The target is an AraC family transcriptional regulator from Bacillales.

Target sequence: MINQNTLNILNGQAMYNYFQKTDFLKQEIMIPFNEAMCYGNTSKDLFSDEFVEIRSNVHHVTPSQYTEIAILPLQPLFSKNFTNIALWFDADMFCQINLITILAWLDKNEYKGKIVLHLVGENFEPEEHFNLEANGYYELYNQVLIHKTSPDFFVPPPLKKGIELYLHYLNNDSDLMTYIEMNRNVSEKELVYALIENFKDYGLGDTQYLEIIKGHHKTNHNI

Starting minibinder: MSKREEIAKLYISSDDDPEEEKERIRRSVKNGNSSFFFDELAFANPDLDIDELVELAIEVFKAKA

Co-folded model of the target and the binder:
Amino acid sequence: MINQNTLNILNGQAMYNYFQKTDFLKQEIMIPFNEAMCYGNTSKDLFSDEFVEIRSNVHHVTPSQYTEIAILPLQPLFSKNFTNIALWFDADMFCQINLITILAWLDKNEYKGKIVLHLVGENFEPEEHFNLEANGYYELYNQVLIHKTSPDFFVPPPLKKGIELYLHYLNNDSDLMTYIEMNRNVSEKELVYALIENFKDYGLGDTQYLEIIKGHHKTNHNI
Amino acid sequence: MSKREEIAKLYISSDDDPEEEKERIRRSVKNGNSSFFFDELAFANPDLDIDELVELAIEVFKAKA
């Protein structure tokens, strides 16, 4: 008899620690994906030495620090010793671009087993769930994250919105960059918190917003 | 000053209300979209809850100032 194994993949360490503390998944295996793939450059060679080098630079850490936080927790994924995948992600851009990355790895590695996506809301409450297939997600990853182009095939609605935001959010005419320009006289700290409150569909964290603000000010010396 | 230190200054206290600062960090973390910096602390302290991690982050970043 072959045992059925479910691997639960959670978007980030905060969700992982919450599920562990509340014993939400009981004794099922769970791992965090500790990334912000919607921000900064990446490599088509998923989780390779090149990927680690690029992503560690994005996060301003050494490759060794990056590996410890982001790669080593993924070892149960890399073992391929599972028959079912459960994904726990919310509907914002941040989570949806991370989701593409995980599905792209599964596609490239020819995973054919069951995949269930649990869309979570605020405070990590499950809201909806969907069956998915990994097929096509490596091509989607390349089109969207590598080439920065809109996909030429159908994607589901939360993912479609996430991709649209991802491809546009740093353009000068985006709602985000327009808001930052209109508020260039607000302190960086206050502006970061305003962005968190007013742009929840992006799902970006305080450090991403700070880097975006600083990058905008550096290229626009309007003071 | 390195980029990491510039980013860490979001967690270093200014003259802002400390409880408002903690709540803003808490909201960012609860949306599942913590910074990699916060993920680092949470990974090293898997048995701390969000409130304890926020306090630890503030202490760590103040110690770097």
């Amino acid at each position: 008899m072959i045992n059925q194994n479910t691997l639960n993949i959670l978007n980030g360490q905060a969700m992982y620690n919450y599920f562990q503390k509340t014993d939400f998944l009981k004794q099922e295996i769970m791992i965090p994906f500790n990334e912000a793939m919607c921000y900064g450059n990446t490599s088509k060679d998923l989780f390779s030495d090149e990927f680690v080098e690029i992503r560690s630079n994005v996060h301003h850490v050494t490759p060794s620090q990056y590996t410890e936080i982001a790669i080593l927790p993924l070892q149960p994924l890399f073992s391929k010793n599972f028959t079912n995948i459960a994904l726990w992600f919310d509907a914002d851009m941040f989570c949806q671009i991370n989701l593409i990355t995980i599905l792209a790895w599964l596609d490239k590695n020819e995973y054919k087993g069951k995949i269930v996506l649990h869309l979570v809301g605020e405070n990590f409450e499950p809201e909806e769930h969907f069956n998915l297939e990994a097929n096509g997600y490596y091509e989607l990853y390349n089109q969207v994250l590598i080439h920065k182009t809109s996909p030429d095939f159908f994607v589901p609605p939360p993912l479609k919105k996430g991709i649209e935001l991802y491809l546009h959010y740093l353009n000068n005419d985006s709602d985000l960059m327009t808001y930052i320009e209109m508020n260039r006289n607000v302190s960086e700290k206050e502006l970061v918190y305003a962005l968190i409150e007013n742009f929840k569909d992006y799902g970006l964290g305080d450090t991403q917003y700070l880097e975006i603000i600083k990058g905008h000010h550096k290229t626009n010396h309007n003071i | 000053m390195s980029k990491r230190e510039e980013i860490a200054k979001l967690y270093i206290s200014s003259d802002d209300d400390p409880e408002e600062e903690k709540e803003r960090i808490r909201r960012s973390v609860k949306n599942g979209n913590s910074s990699f910096f916060f993920d680092e602390l949470a990974f090293a302290n898997p048995d701390l809850d969000i409130d304890e991690l926020v306090e630890l982050a503030i202490e760590v970043f103040k110690a770097k100032a």

All structures and binding outcomes here are computed predictions; none was measured in a lab.

## Step 1: Leu10Val and Glu40Gln

These changes fall in binder helices 1 and 3. The starting design has no reliable placement on the target, so the old residues' contacts are unknown. Predicted binding stays about the same, the placement remains uncertain, and neither change is kept.

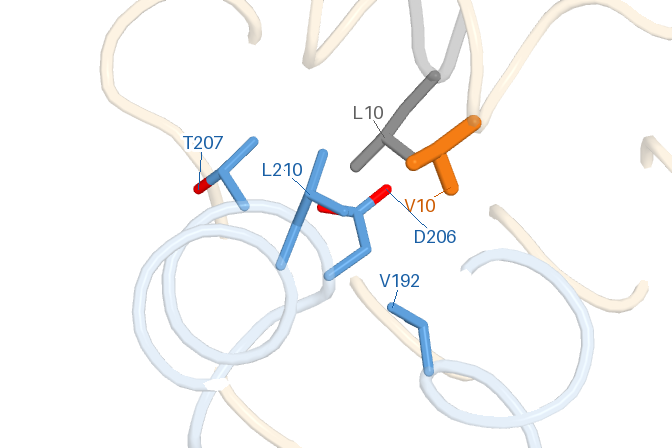
Leu10Val near target Val192, Asp206 and Leu210, with the old side chain gray, the new one orange and target residues blue. Each close-up shows one of several predicted models, with close polar atoms joined by dashes; some don't hold up in repeat predictions, and the text doesn't count them.

## Step 2: Ser28Asn and Phe43Gln

Ser28 in helix 2 and Phe43 in helix 3, also without known contacts, both become amides. This version is predicted to bind better and becomes the best design so far.

Asn28 now rests against target Ile196 and hydrogen-bonds to Asp206's side chain and backbone. Gln43 touches target Gln13 and hydrogen-bonds to Ile69's backbone. Anchoring two helices may be what settles the binder.

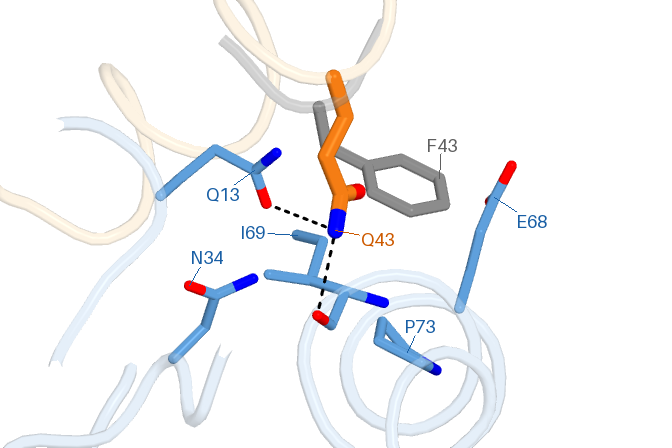
Phe43Gln beside target Gln13 and Ile69.

## Step 3: Leu10Met and Phe36Ser

Leu10 lies against target Lys189, Val192 and Asp206, while Phe36 in helix 3 nestles among target His59, Val61, Tyr66 and Ile69. The variant falls far behind in the prediction and is dropped. It cannot be placed reliably, plausibly because serine leaves a largely hydrophobic patch unfilled, though Met10 may contribute.

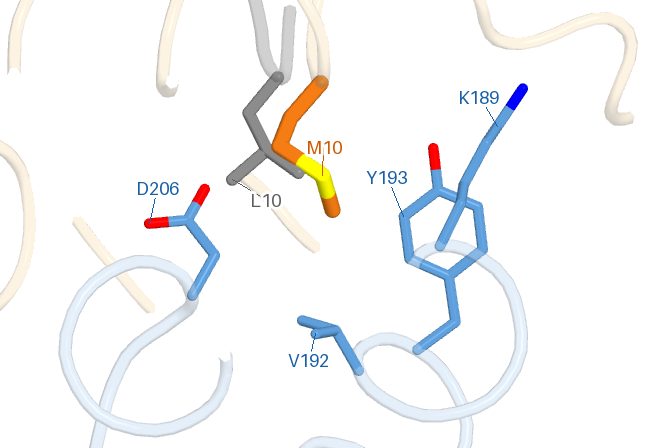
Leu10Met near target Lys189, Val192, Tyr193 and Asp206.

## Step 4: Asp15Ala and Gln43Asn

Loop residue Asp15 has no lasting target contact; Gln43 reaches target Gln13 and Ile69. The result is expected to be a much weaker binder and is discarded. It finds no clear placement, perhaps because asparagine is too short to replace glutamine, although the loop change could also matter.

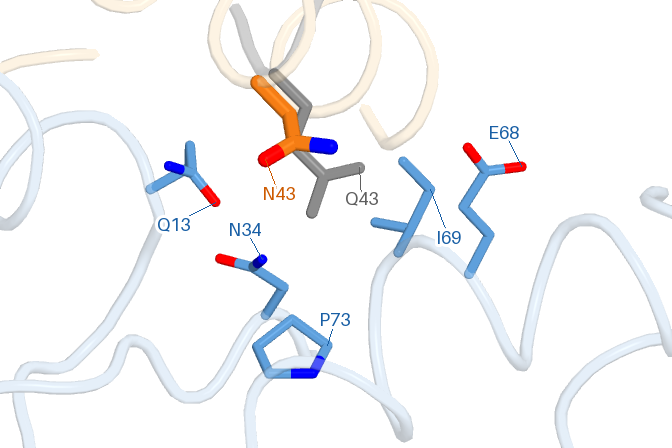
Gln43Asn beside target Gln13 and Ile69.

## Step 5: Lys30Arg and Asn33Gly

Lys30 in helix 2 hydrogen-bonds to target Asn123. In the following loop, Asn33 touches target Phe94 and bonds to Gly203's backbone. The pair comes out ahead in the prediction, and both changes stay.

Arg30 forms a salt bridge with target Asp90, hydrogen-bonds to the backbone of Gly121 and Glu122, and lies against Glu122 and Phe124. Gly33 only grazes the target, and binder Lys3 gains a salt bridge to target Glu211. Arginine's ability to engage several acceptors at once probably helps, as might glycine's flexibility.

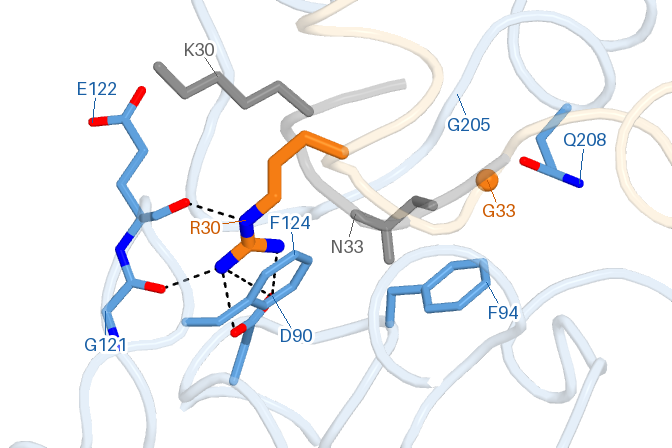
Lys30Arg and Asn33Gly with target Asp90, Phe94, Glu122 and Phe124.

## Step 6: Asn31Gln

Loop residue Asn31 just brushes target Phe94 and Gly203. With glutamine, the design is predicted to bind better, so the change is carried forward.

Gln31 sits against target Phe94 and hydrogen-bonds to Asp92 and Gly203's backbone. One extra methylene apparently brings the amide within reach. Binder Tyr11 and Ser34 also gain contacts with target Tyr193 and Phe94, respectively.

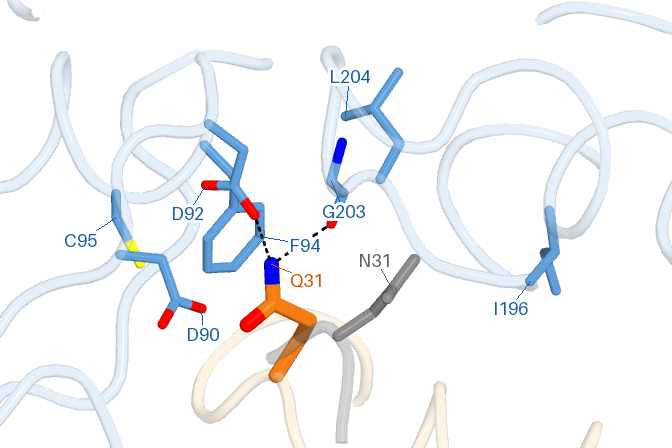
Asn31Gln among target Asp92, Phe94 and Gly203.

## Step 7: Ile7Leu, Val29Ile and Gln43Ile

Ile7 in helix 1 skims target Asp206 and Thr207, Val29 in helix 2 skims target Ala14, and Gln43 hydrogen-bonds to target Gln13 and Ile69's backbone. The combination is expected to be a stronger binder and becomes the best design so far.

Leu7 has no lasting contact, and Ile29 remains marginal. Ile43 presses against target Gln13 and Ile69, and binder Glu40 now meets Ile69 too. Nonpolar contact seems able to replace the hydrogen bonds at 43, but no single change can take the credit.

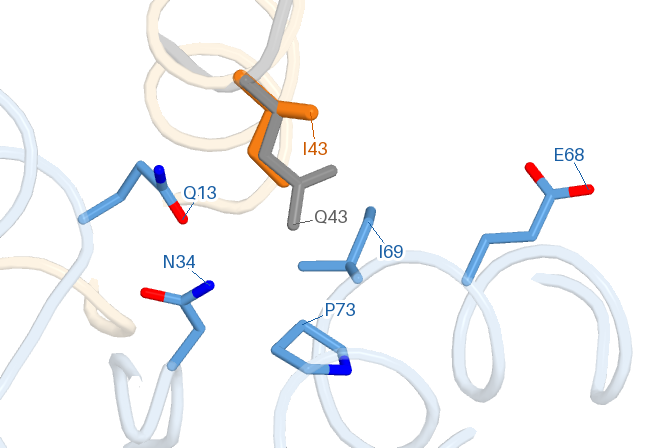
Gln43Ile beside target Gln13 and Ile69.

## Step 8: Gly33Ile and Ile43Ser

Gly33 lightly contacts several target residues, including Asn34, Glu35 and Phe94; Ile43 leans on target Gln13 and Ile69. Predicted binding is much worse, and both changes are rejected. The placement becomes uncertain: isoleucine may crowd the loop, serine may be too small at 43, or both.

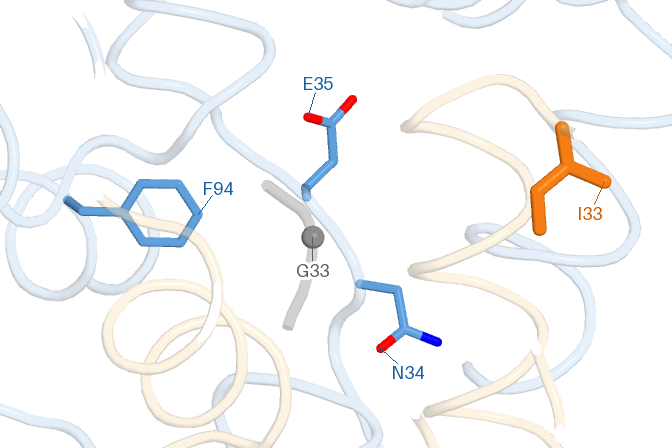
Gly33Ile near target Asn34, Glu35 and Phe94, with the variant overlaid on the earlier design's pose.

## Step 9: Lys9Arg

Lys9 in helix 1 scarcely reaches target Lys189. The prediction is essentially a tie, so lysine stays. Arginine makes the same glancing contact with the same charge, which likely explains the lack of effect.

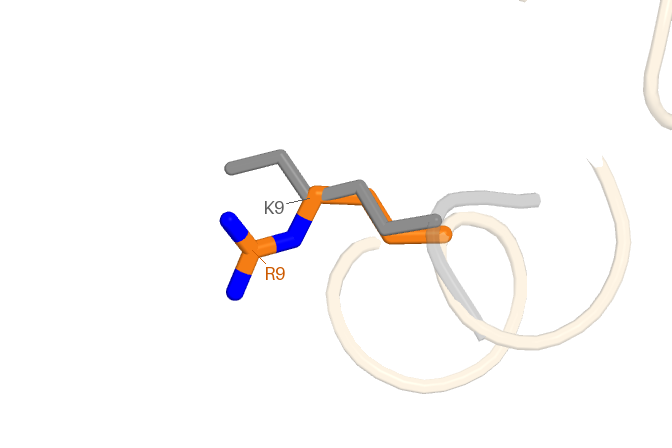
Lys9Arg, with no target residue close enough to draw.

## Step 10: Ile29Gln

Ile29 makes only faint contact with target Ala14. The variant is predicted to bind much worse and is set aside.

Gln29 makes that same faint contact, so the local contacts don't explain the drop. Others shift, however, and binder Arg30 loses its salt bridge to target Asp90. A polar residue here may disturb the binder's own packing.

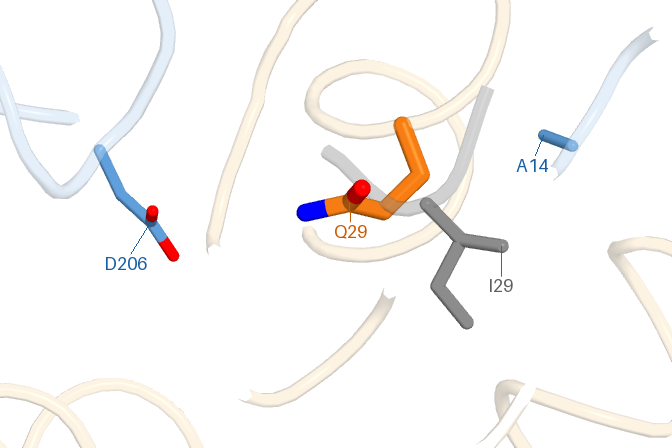
Ile29Gln near target Ala14 and Asp206.

## Step 11: Arg24Lys and Arg30Leu

In helix 2, Arg24 rests on target Tyr193, and Arg30 holds the polar network around target Asp90. This pair comes out far behind in the prediction and is not kept. No dependable placement emerges. Leucine's side chain can form neither salt bridges nor hydrogen bonds, making it the likelier cause.

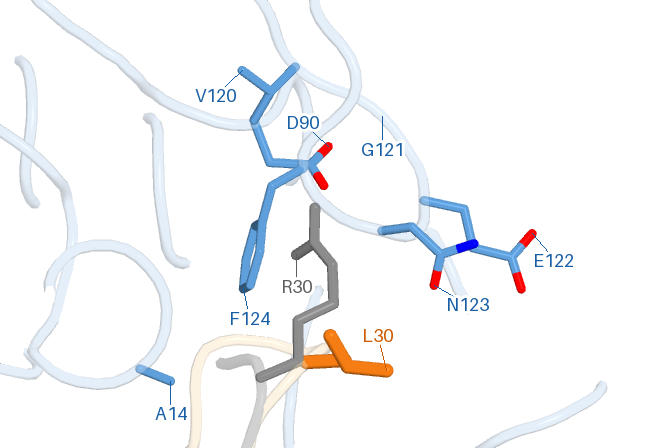
Arg30Leu among target Asp90, Gly121, Glu122 and Phe124.

## Step 12: Arg24Tyr and Phe38Tyr

Arg24 again starts against target Tyr193, while Phe38 in helix 3 grazes target Asp206. The design is predicted to bind better, and both tyrosines are adopted.

Tyr24 covers target Tyr193 and Ile196, and Tyr38's hydroxyl hydrogen-bonds to target Asp206. Binder Ser35 also gains a hydrogen bond to target Thr207. Broader packing and the added bonds could each contribute.

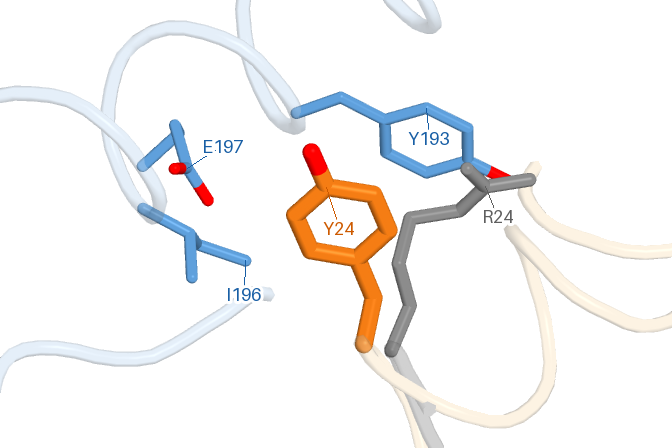
Arg24Tyr beside target Tyr193, Ile196 and Glu197.

## Step 13: Asn28Lys and Gln31Tyr

Asn28 hydrogen-bonds to the target backbone at Asp206, and Gln31 links target Asp92 and Gly203. A much weaker binder is expected, so the amides remain.

Lys28 gains a salt bridge to target Asp206, but Tyr31 merely brushes target Glu122, and binder Glu6 and Tyr11 lose polar contacts. The new charge pair apparently cannot repay the lost bonds.

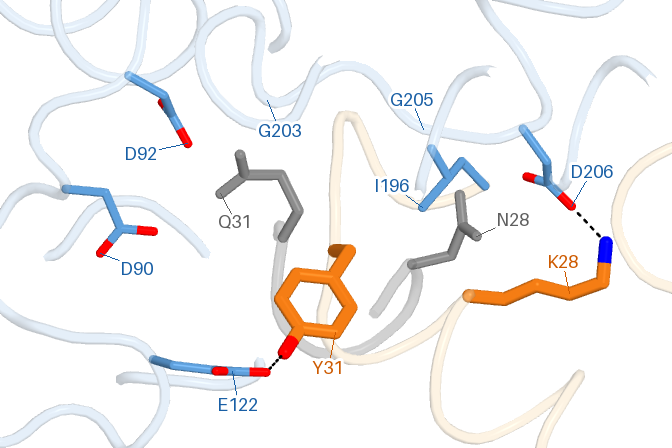
Gln31Tyr and Asn28Lys with target Asp92, Glu122, Gly203 and Asp206.

## Step 14: Ser14Glu and Asp16Ser

Neither of these loop residues touches the target consistently. Predicted binding is about level, and the best design so far stands. Glu14 has no steady partner and Ser16 only skims target Lys189, suggesting these positions matter little to the interface.

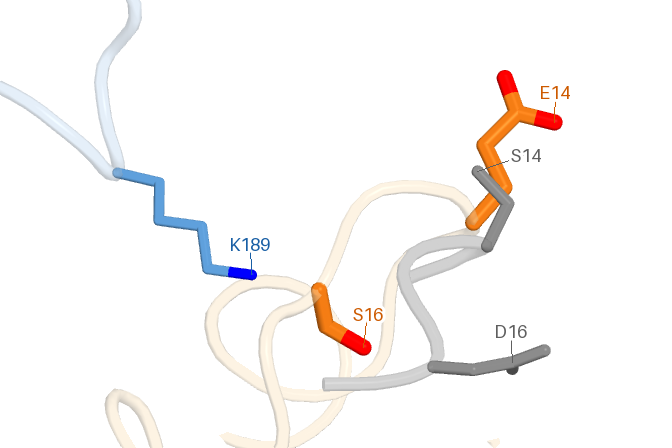
Asp16Ser and Ser14Glu near target Lys189, with the old binder overlaid on the new pose.

## Step 15: Glu6Lys and Tyr24His

Glu6 in helix 1 touches target Leu210 and forms a salt bridge with Lys214; Tyr24 spans target Tyr193 and Ile196. The variant is predicted to bind worse and is dropped.

Lys6 has no lasting contact, and His24 keeps only target Tyr193. Both the reversed charge and the smaller ring are plausible costs.

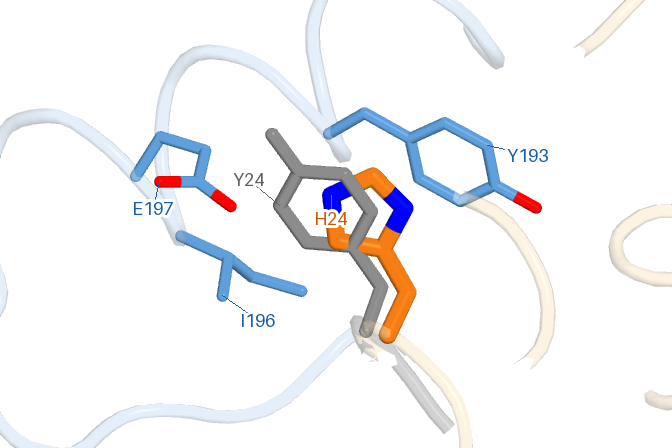
Tyr24His beside target Tyr193, Ile196 and Glu197.

## Step 16: Arg27Lys, Phe36Val and Ile50Arg

Arg27 in helix 2 pairs with target Glu197, close to the like-charged Lys200. Phe36 fills the patch around target Tyr66, and Ile50 in helix 4 contacts target Ala14 and Phe124.

The trio lands far behind in the prediction and is discarded. Its placement is unreliable. Shrinking residue 36 and charging residue 50 could each spoil a hydrophobic contact.

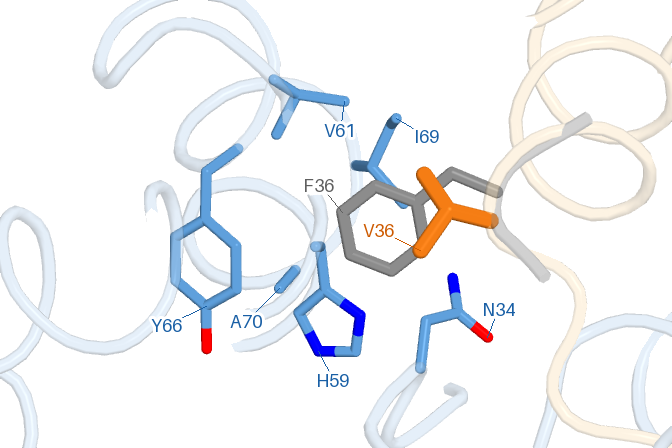
Phe36Val among target His59, Val61, Tyr66 and Ile69.

## Step 17: Glu40Gln

Glu40 lies against target Ile69. The variant is predicted to bind about as well, and glutamate is retained. Gln40 makes the same contact, so the charge seems unimportant here.

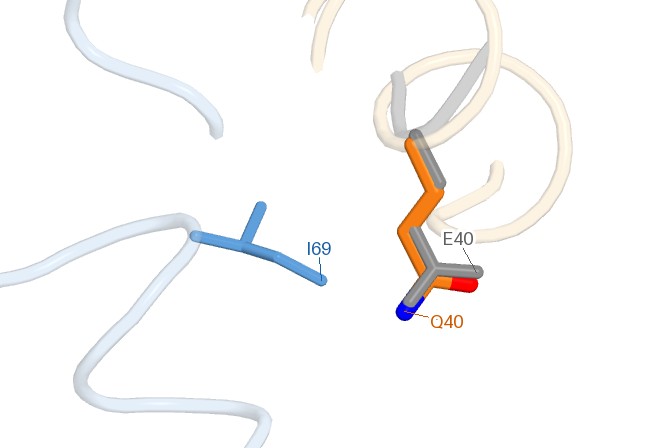
Glu40Gln beside target Ile69.

## What the predictions favor

The best design overall comes from step 12 and is predicted to bind far better than the start, with a confidently modelled interface. Relative to the start, it carries Ile7Leu, Arg24Tyr, Ser28Asn, Val29Ile, Lys30Arg, Asn31Gln, Asn33Gly, Phe38Tyr and Phe43Ile.

Final sequence: MSKREELAKLYISSDDDPEEEKEYIRRNIRQGGSSFFYDELAIANPDLDIDELVELAIEVFKAKA

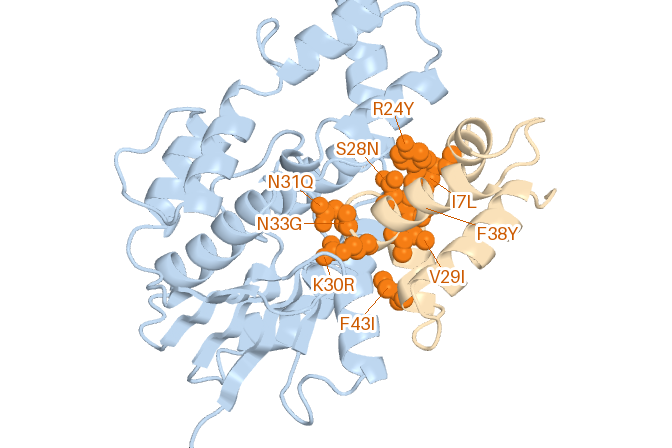
The final complex, with the target pale blue, the binder pale orange and side chains that differ from the start as orange spheres.

The predictions favor hydrogen-bond donors that reach the target's aspartates and nearby backbone: binder Arg30 for target Asp90, Gln31 for target Asp92, and Asn28, Tyr11 and Tyr38 for target Asp206. Around these, they favor substantial packing side chains: Phe36 in the target's Tyr66 patch, Ile43 on target Gln13 and Ile69, Tyr24 on target Tyr193 and Ile196, Leu10 on target Val192, and Ile50 on target Phe124. Binder Glu6 and Arg27 complement the charges of target Lys214 and Glu197.

Designs fare worse with glutamine at binder position 29, or with combinations that shrink 24, 36 or 43, add bulk at 33, reverse the charge at 6, or remove Arg30 or the amides at 28 and 31. Among these preferences, only Gln31 and Ile29 rest on single changes; the others are inferred from grouped changes and modelled contacts.